A surface that sets acidic side chains among aromatic rings and a glycine-rich loop asks a binder to balance charge, cover nonpolar patches and meet exposed backbone all at once. Such is the site considered here, on a calcium-binding protein from Cyanophyceae, and the binder is a nanobody of 115 residues. Nothing has been tested at the bench: all structures and effects on binding are a model's predictions.

Target sequence, possibly one domain of the protein: MAIYSGTSGSDVLYGSSFNDSIYGFGGSDSLYGFGGGDYLDGYGGGTEYDDLFGGTGSDTFVLGDSVFGVSYLGLGYATIKDWNASEDYIQVFNGFGQYRLSYEYWEGSSLLDTAIYYNNDLIGVVQDTTNVSISRDFLFV

Starting nanobody: QLQLVESGGGLVQAGGSMRLSCAASRNIEMHRVGWHRQAPGKQRELVAKILRDGTDYADSVKGRFTISRDNTKNTVYLQMNSLKVEDTAVYYCAALLLGDREAYWGQGTQVTVSS

The predicted pose of the binder on its target:
């Protein structure tokens, strides 16, 4: 299990075949988990557009945490590029606002995406799939 | 296991200043550190946050509060100026370390601003 960290600028971060924790920090980053159960957290506190690739294994895509609350409020958002509904999870802050899923075209192909809103603020996009469920897939922290 | 201990709270007159300290039992690895507060009958809210070189503040405290850190002392500070009665709350330090998924919380320090 290793930790990979970016900079305040836009980075491309590559994990390993093991369970990794990958932190993009500032800038618009691309995070690649590859194999293993990975923790992918692109958010660095500003307006960011991060691409998250879980790879194989049961991966956790981070859209919020208990210290900073909801990530990507405002203009930025994370794109989850390779969602696997049978094993992946989305970590969100258990705040007092409401999470809502909407099927829209944001990224990738002509297939619908699942847009993730917190109080009408877009925080994430699960690319090219509508197979996302708050009750099944969200880990509230 | 990280332990966070807040100090510096107390009673202060409106318009006054106070500095809170959050001492960590080991180096606070460059991830997420925040000051939260909970006023009586209200929900806990994040008021200041620091990540590596970046800081941000809740609108209600922007321009009055400053978060900073001293890595040689493993301590994060919240400098609170121009205090208002509305700033009365228990203040909590919270942190996430790189590689850890669980947040660490202090036990809180009371700040009371009298008119």
């Amino acid at each position: 299990m290793a930790i990979y960290s970016g900079t305040s600028g836009s980075d491309v971060l590559y994990g390993s075949s093991f369970n990794d924790s990958i932190y993009g920090f500032g800038g618009s980053d691309s995070l690649y988990g590859f194999g293993g159960g990975d923790y992918l957290d692109g958010y660095g506190g500003g307006t960011e557009y991060d691409d998250l690739f879980g790879g194989t294994g049961s991966d956790t895509f981070v859209l919020g945490d208990s210290v900073f609350g909801v990530s990507y409020l405002g203009l930025g958002y994370a794109t989850i590029k390779d969602w696997n509904a049978s094993e992946d999870y989305i970590q969100v802050f258990n705040g007092f606002g409401q999470y809502r899923l909407s099927y829209e075209y944001w990224e990738g192909s002509s297939l619908l995406d699942t847009a993730i809103y917190y109080n009408n603020d877009l925080i994430g996009v699960v690319q090219d799939t509508t197979n996302v469920s708050i009750s099944r897939d969200f880990l509230f922290v | 296991q990280l332990q966070l201990v807040e100090s510096g709270g107390g009673l202060v007159q409106a318009g006054g200043s106070m500095r809170l300290s959050c001492a960590a039992s080991r180096n606070i690895e460059m991830h997420r550190v925040g000051w939260h507060r909970q006023a009586p009958g209200k929900q806990r809210e994040l008021v200041a946050k620091i990540l590596r070189d970046g800081t941000d503040y809740a609108d209600s405290v922007k321009g009055r509060f400053t978060i900073s850190r001293d890595n040689t002392k493993n301590t994060v500070y919240l400098q609170m100026n121009s205090l208002k009665v509305e700033d009365t709350a228990v203040y909590y330090c919270a942190a996430l370390l790189l590689g850890d998924r669980e947040a660490y919380w202090g036990q809180g320090t009371q700040v009371t601003v009298s008119s």

Residues are numbered sequentially along each chain, not by an antibody scheme. A script picks the edits, all in the binder, and each variant is built on and compared with the best design so far, called the template.

The first variant carries Arg32Ile and Arg52Ser and is predicted to bind far worse than the starting design. In the template, Arg32 of CDR1 forms salt bridges with target Asp41 and Asp65, while Arg52 of CDR2 hydrogen-bonds to the backbone of target Gly6. The variant cannot be placed reliably, so its contacts are unknown. Removing the charge that faces the aspartates is a plausible cause, although the edits cannot be separated.

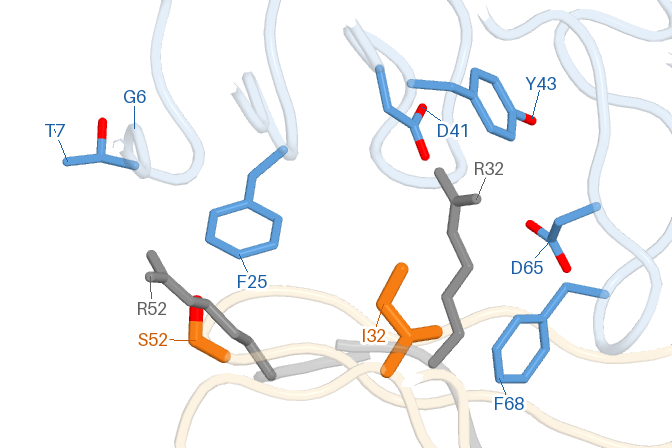
Arg32Ile and Arg52Ser near target Gly6, Phe25, Asp41 and Asp65, with old side chains gray, new ones orange and target residues blue. Throughout, dashed lines are the polar contacts of just the one model drawn; a bond that most other predictions lack is treated as absent in the text.

With Lys49Ile and Arg52Tyr, both in CDR2, computed binding goes down sharply. Ile49 lies against target Phe68, as the lysine does, and adds Val67. Tyr52 rests on target Thr7, Ser8 and Phe25 but lacks the arginine's bond to Gly6, and binder Leu46 leaves target Phe68. The added packing apparently does not repay these losses.

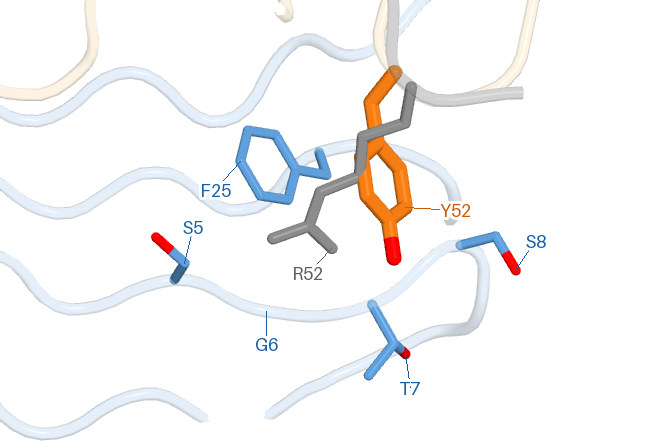
Arg52Tyr beside target Gly6, Thr7, Ser8 and Phe25.

The CDR3 edits Gly99Ser and Arg101Tyr are together predicted to be harmful. Tyr101 keeps the arginine's contact with target Tyr39 and adds a hydrogen bond to Ser21. The backbone bond to target Tyr23, however, passes from position 99 to binder Leu98, which loses target Ile3. This suggests that the loop rearranges unfavorably when its glycine gains a side chain.

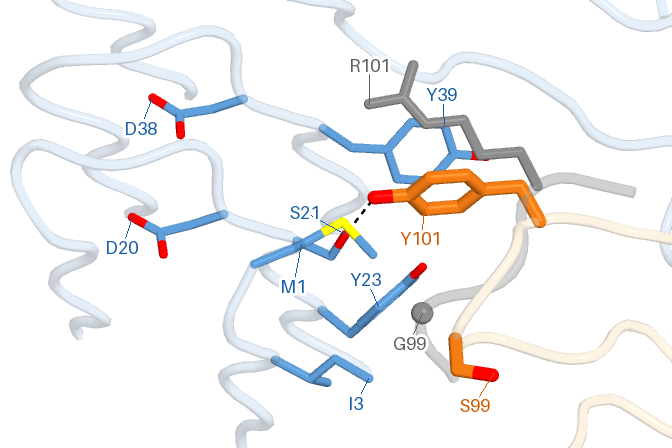
Arg101Tyr and Gly99Ser with target Ile3, Ser21, Tyr23 and Tyr39.

Predicted binding is weaker with Arg32Lys and Ala94Ile. Lysine still pairs with target Asp41 and Asp65 but lacks the arginine's hydrogen bond to the Tyr43 backbone. At the base of CDR3, isoleucine meets target Val67 just as alanine does, gaining no new partner. Either the missing bond or the extra bulk could be responsible.

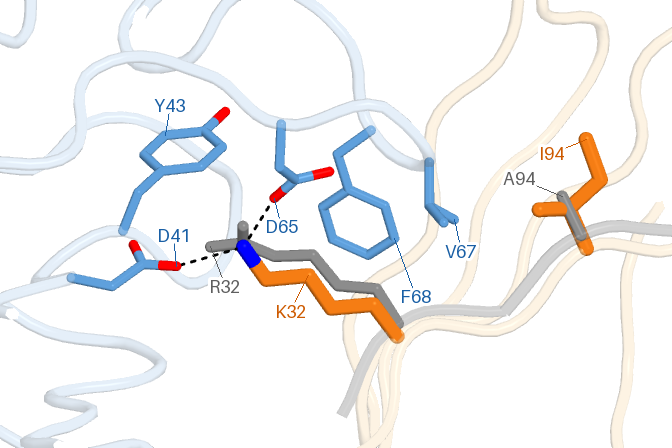
Arg32Lys and Ala94Ile facing target Asp41, Tyr43, Asp65 and Val67.

The variant with Arg52Asp and Arg101Tyr is predicted to bind better and replaces the starting design as the template. Position 52 stays on target Phe25 and trades its bond to Gly6 for bonds to the backbones of Gly26 and Gly44. Tyr101 again bonds to target Ser21, and binder Leu51 gains target Gly45. A shorter residue at 52 may let CDR2 settle against the glycine-rich loop, though neither edit is tested alone.

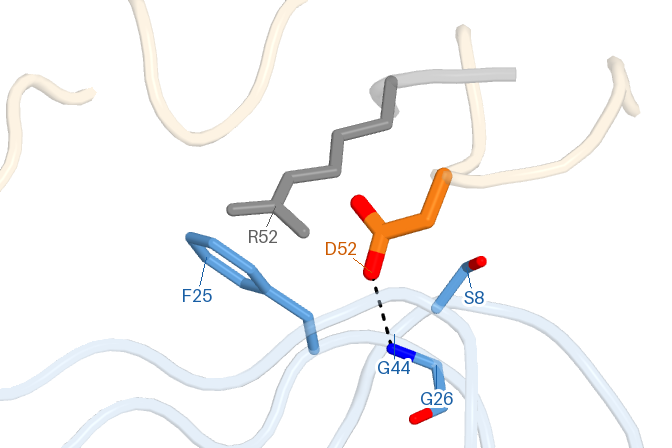
Arg52Asp near target Ser8, Phe25, Gly26 and Gly44, with the old binder overlaid on the new pose.

Leu51His with Tyr101Phe is inferior by the score. His51, in CDR2, keeps the leucine's contacts with target Gly45 and Phe68 and bonds to the Gly44 backbone. Phe101 remains on target Tyr39 but has no hydroxyl to offer Ser21. Binder Asp53 also comes close to target Glu48, so charge repulsion and the lost bond may outweigh what histidine adds.

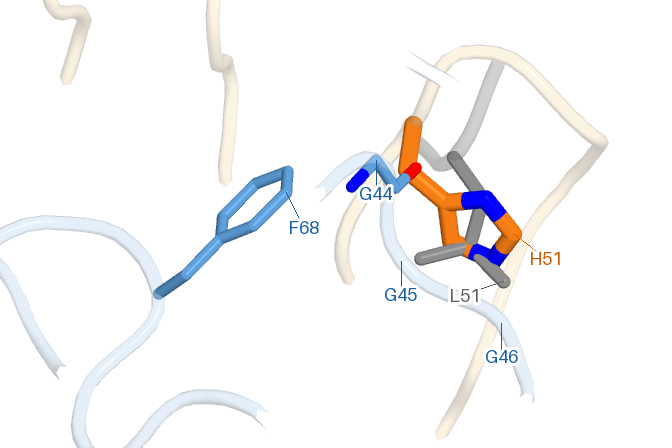
Leu51His against target Gly44, Gly45, Gly46 and Phe68.

Ile50Ala and Gly99Ile make predicted binding much weaker. Position 50, in CDR2, only grazes target Phe68 with either side chain. Ile99 forfeits the backbone bond to target Tyr23 and finds no lasting partner, while binder His31 and Arg32 lose some packing. New hydrogen bonds appear elsewhere, but a branched residue probably fits poorly in a turn made with glycine.

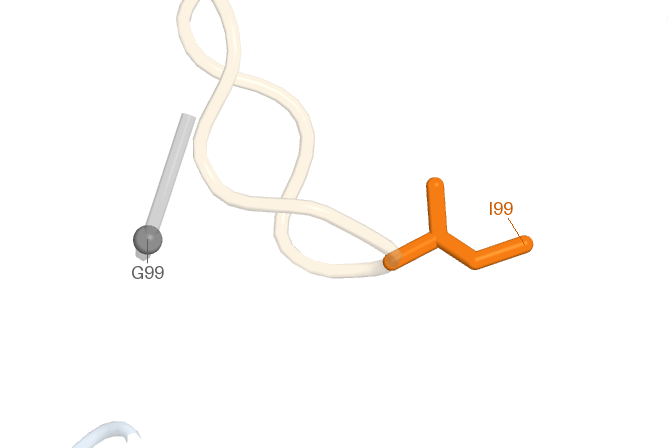
Gly99Ile, with the old binder overlaid on the new pose and no target residue near enough to draw.

Combining Gly99Trp with Tyr101Met is predicted to be very harmful. Trp99 reaches target Ile3 but gives up the backbone bond to Tyr23. Met101 lies along target Tyr23 and Tyr39 without bonding to Ser21. Both edits exchange a hydrogen bond for nonpolar contact, which seems a poor trade on these strands.

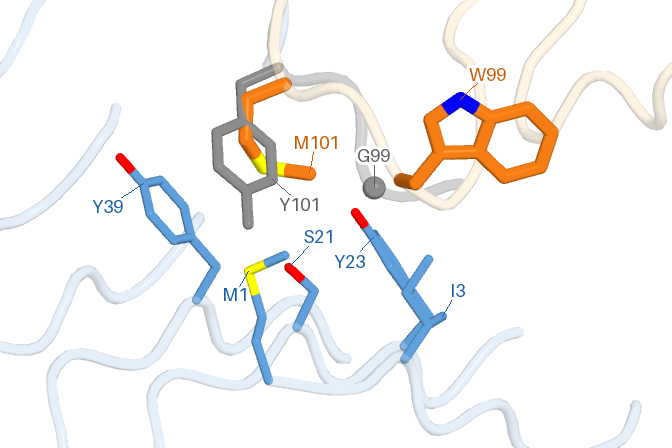
Tyr101Met and Gly99Trp alongside target Ile3, Ser21, Tyr23 and Tyr39.

Computed binding goes down steeply with Leu96Phe and Tyr101Phe. The new ring at binder position 96, in CDR3, meets the same target residues as leucine, Asp65 and Val67, and position 101 again loses its bond to target Ser21. Binder Arg32 and Leu51 lose packing against target Asp65 and Phe68, respectively, so the larger side chain at 96 may be displacing its neighbors.

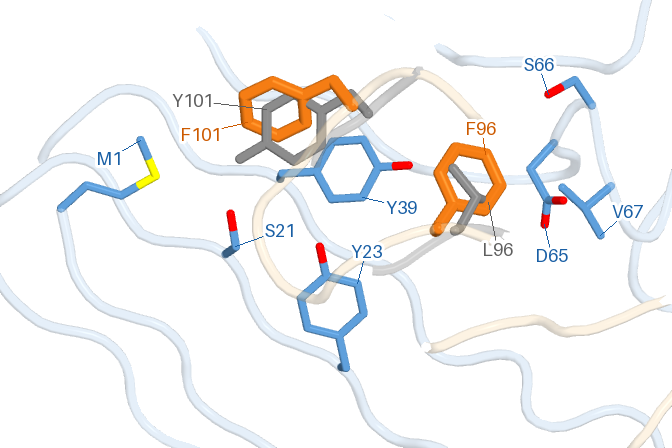
Tyr101Phe and Leu96Phe with target Ser21, Tyr39, Asp65 and Val67.

Gly54Tyr, together with the reversion Tyr101Arg, is predicted to be helpful, and both edits enter the template. Where glycine makes no lasting contact, Tyr54 in CDR2 covers target Gly45, Gly46 and Phe68 and hydrogen-bonds to Tyr43. Binder Met30 gains target Phe25, and binder Lys49 bonds to the backbone of target Phe68. Arg101 keeps target Tyr39 but loses Ser21. A flat ring suits the exposed backbone of glycines, which may explain the gain, although the reversion could contribute.

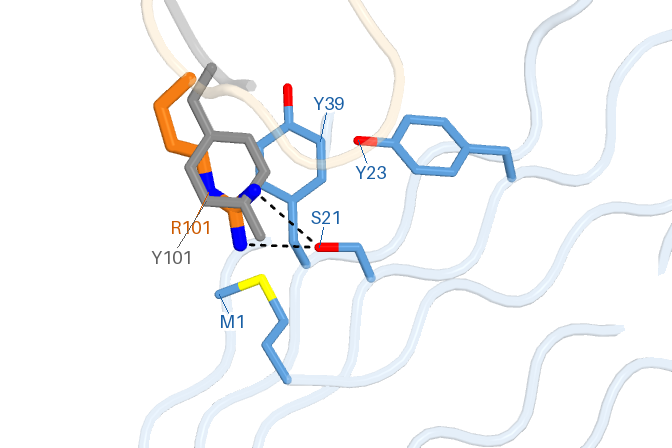
Tyr101Arg beside target Met1, Ser21, Tyr23 and Tyr39.

A variant bearing Val33Tyr and Lys49Trp is far inferior by the score. Position 33, in CDR1, stays at the margin of target Val67 and Phe68. Trp49 spreads over target Tyr43, Gly45 and Phe68 but loses the lysine's backbone bond, and binder Tyr54 lets go of target Tyr43 and Phe68. The indole appears to compete with the tyrosine for the same surface.

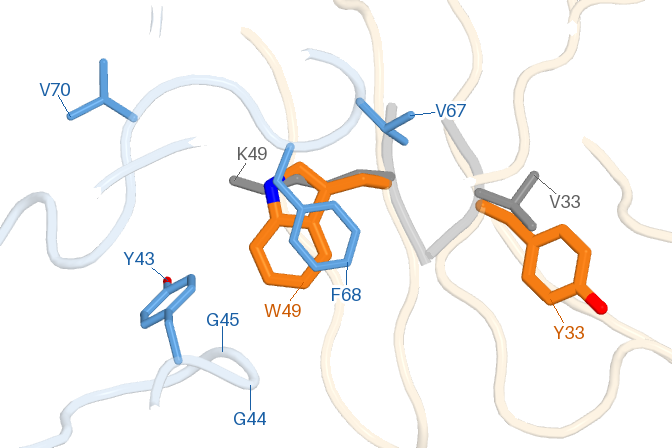
Lys49Trp and Val33Tyr near target Tyr43, Gly45, Val67 and Phe68.

With Arg32Leu and Gly99Trp, the nanobody is predicted to bind worse. Leu32 touches target Phe25 and Phe68 but cannot form the salt bridges to Asp41 and Asp65. Trp99 once more swaps the bond to target Tyr23 for contact with Ile3. Hydrophobic packing presumably fails to replace these polar interactions.

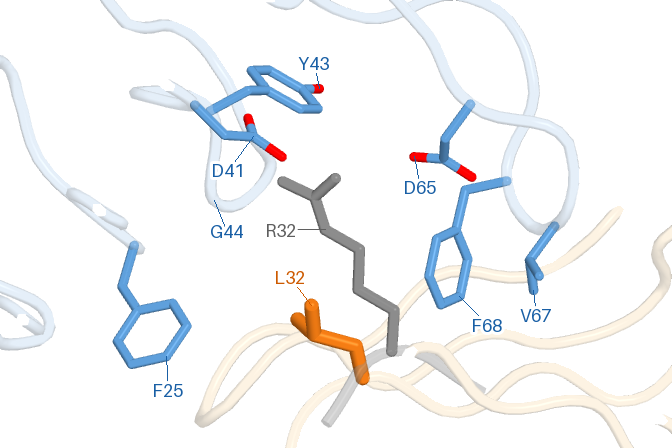
Arg32Leu among target Phe25, Asp41, Asp65 and Phe68.

Computed binding goes up with Arg32Lys and Leu97Gly, and this variant becomes the template. Lys32 retains the salt bridges to target Asp41 and Asp65, though both it and binder Tyr54 now lack a bond to target Tyr43. Position 97 only brushes target Tyr23 before and after, while binder Leu98 gains target Ile3. The contacts do not readily explain the improvement. Since the same lysine fares worse alongside Ala94Ile, one possibility is that glycine relaxes CDR3.

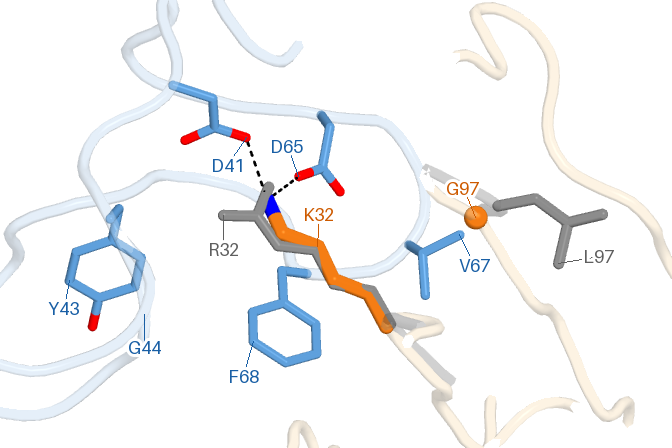
Arg32Lys and Leu97Gly, shown with target Asp41, Tyr43, Asp65 and Phe68.

Met30Pro plus Ile50Asn gives weaker predicted binding. Proline removes the methionine's contact between CDR1 and target Phe25, while Asn50, like isoleucine, hardly reaches the target. Binder Lys49 loses its bond to target Phe68, and binder Arg101 loses the bond to target Ser21 that it makes in this template. Both edits might also act indirectly, by altering loop shape.

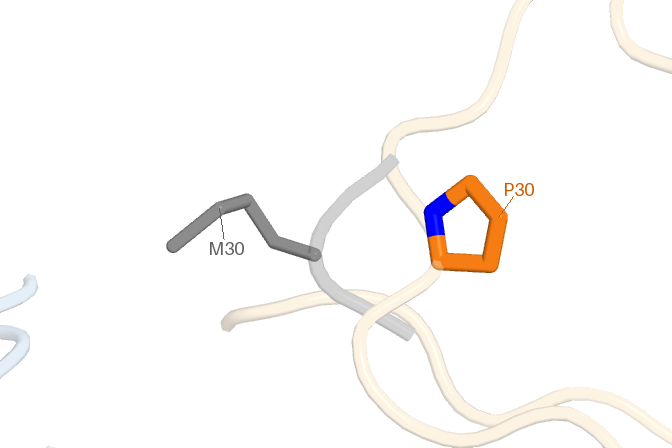
Met30Pro, with the old binder superposed on the new pose and no target residue within drawing range.

The pairing of Tyr54Trp and Leu96Arg is predicted to be harmful. Trp54 covers much the same patch as tyrosine but misses target Gly44. Arg96 forms salt bridges with target Asp41 and Asp65 and a hydrogen bond to Tyr39, yet abandons the leucine's contact with Val67. Because binder Lys32 already serves those aspartates, another cation may add too little to offset the lost packing.

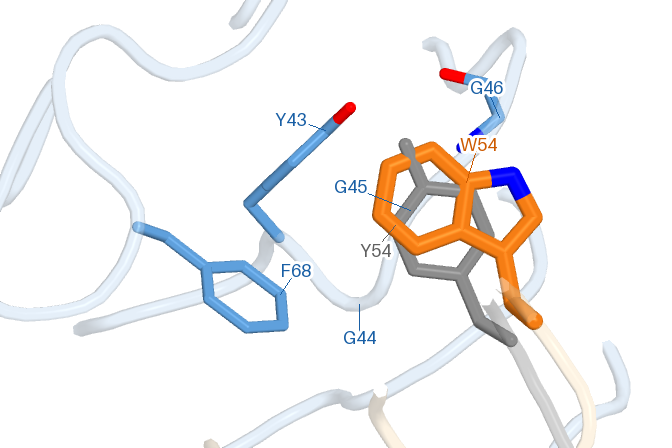
Tyr54Trp over target Tyr43, Gly44, Gly45, Gly46 and Phe68.

Lys32Arg and Gly99Ser yield a variant that is inferior by the score. Arginine keeps the salt bridges and restores the bond to the backbone of target Tyr43. With serine, the bond to target Tyr23 again shifts to binder Leu98, which this time loses target Phe25. The repeated shift points toward the serine without isolating it.

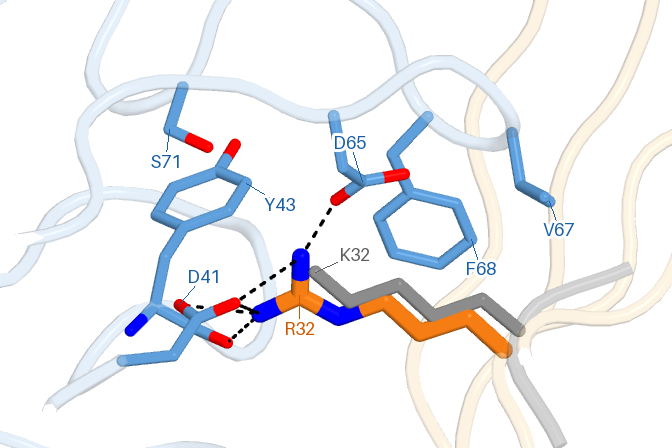
Lys32Arg facing target Asp41, Tyr43, Asp65 and Phe68.

After Ile50Trp and Leu96Asn, computed binding goes down. Even tryptophan at 50 scarcely contacts target Phe68, and Asn96 keeps target Val67 but not Asp65. Despite new contacts with target Ser8 and Ser66, binder Lys49 and Tyr54 lose interactions with target Phe68, and binder Leu98 leaves target Tyr23. Gains at the rim seem not to compensate for a looser center.

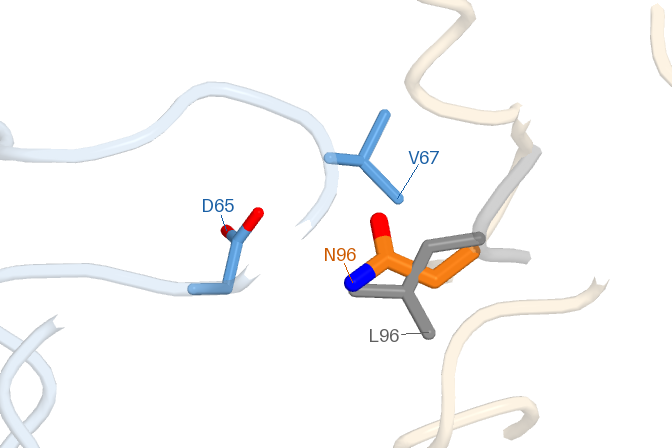
Leu96Asn next to target Asp65 and Val67.

The variant with Leu51Ser and Tyr54Pro is predicted to bind far worse. Ser51 bonds to the backbone of target Gly44 but no longer reaches Phe25. Pro54 touches target Gly26 and Gly44, giving up the tyrosine's coverage of Gly45, Gly46 and Phe68. Binder Met30 also leaves target Phe25, and binder Lys49 loses its bond to target Phe68. The smaller residues probably leave too much of this surface uncovered.

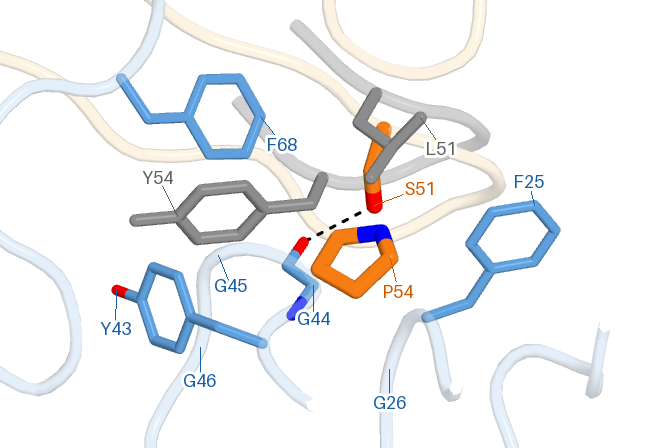
Tyr54Pro and Leu51Ser with target Phe25, Gly26, Gly44, Gly45, Gly46 and Phe68.

The best design overall is the template carrying Arg32Lys, Arg52Asp, Gly54Tyr and Leu97Gly. It is predicted to bind far better than the starting nanobody, and its interface is modelled with confidence.

Final sequence: QLQLVESGGGLVQAGGSMRLSCAASRNIEMHKVGWHRQAPGKQRELVAKILDDYTDYADSVKGRFTISRDNTKNTVYLQMNSLKVEDTAVYYCAALGLGDREAYWGQGTQVTVSS

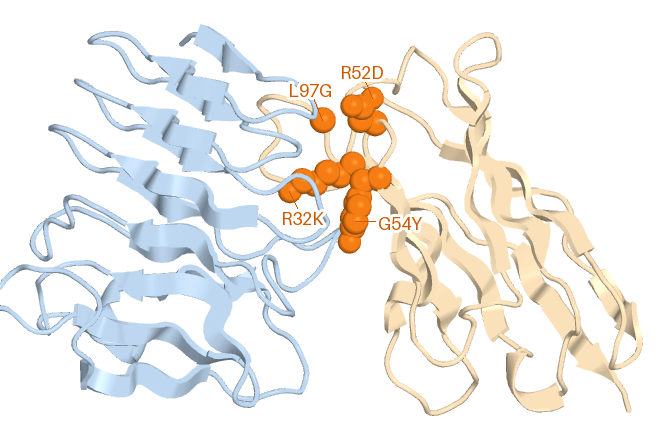
The whole final complex, with the target pale blue, the binder pale orange and the side chains that differ from the start as orange spheres.

Because the edits come in pairs, preferences at single positions remain inferences. The predictions favor a positive side chain, lysine or arginine, at binder position 32, opposite target Asp41 and Asp65. Nearby they favor modest nonpolar residues, Ala94 and Leu96, against target Val67. In CDR2, Lys49, Leu51 and Tyr54 surround target Phe68, with the tyrosine lying over the glycine-rich loop. In CDR3, Leu98 covers target Ile3, Tyr23 and Phe25, Gly99 supplies a backbone bond to Tyr23, and arginine or tyrosine at 101 can both rest on target Tyr39 and bond to Ser21. Binder Met30 and the unedited framework residues His36, Gln43 and Leu46 complete the interface, while Asp52 and Gly97 are not among its main contacts and may act through loop shape.

The predictions disfavor variants that remove the charge at 32, put a side chain at 99, make 49 hydrophobic, or replace leucine at 51 or 96 with the polar, charged or aromatic residues tried. Additional contacts at this site tend not to help when they displace the salt bridges, backbone bonds and packing already in place.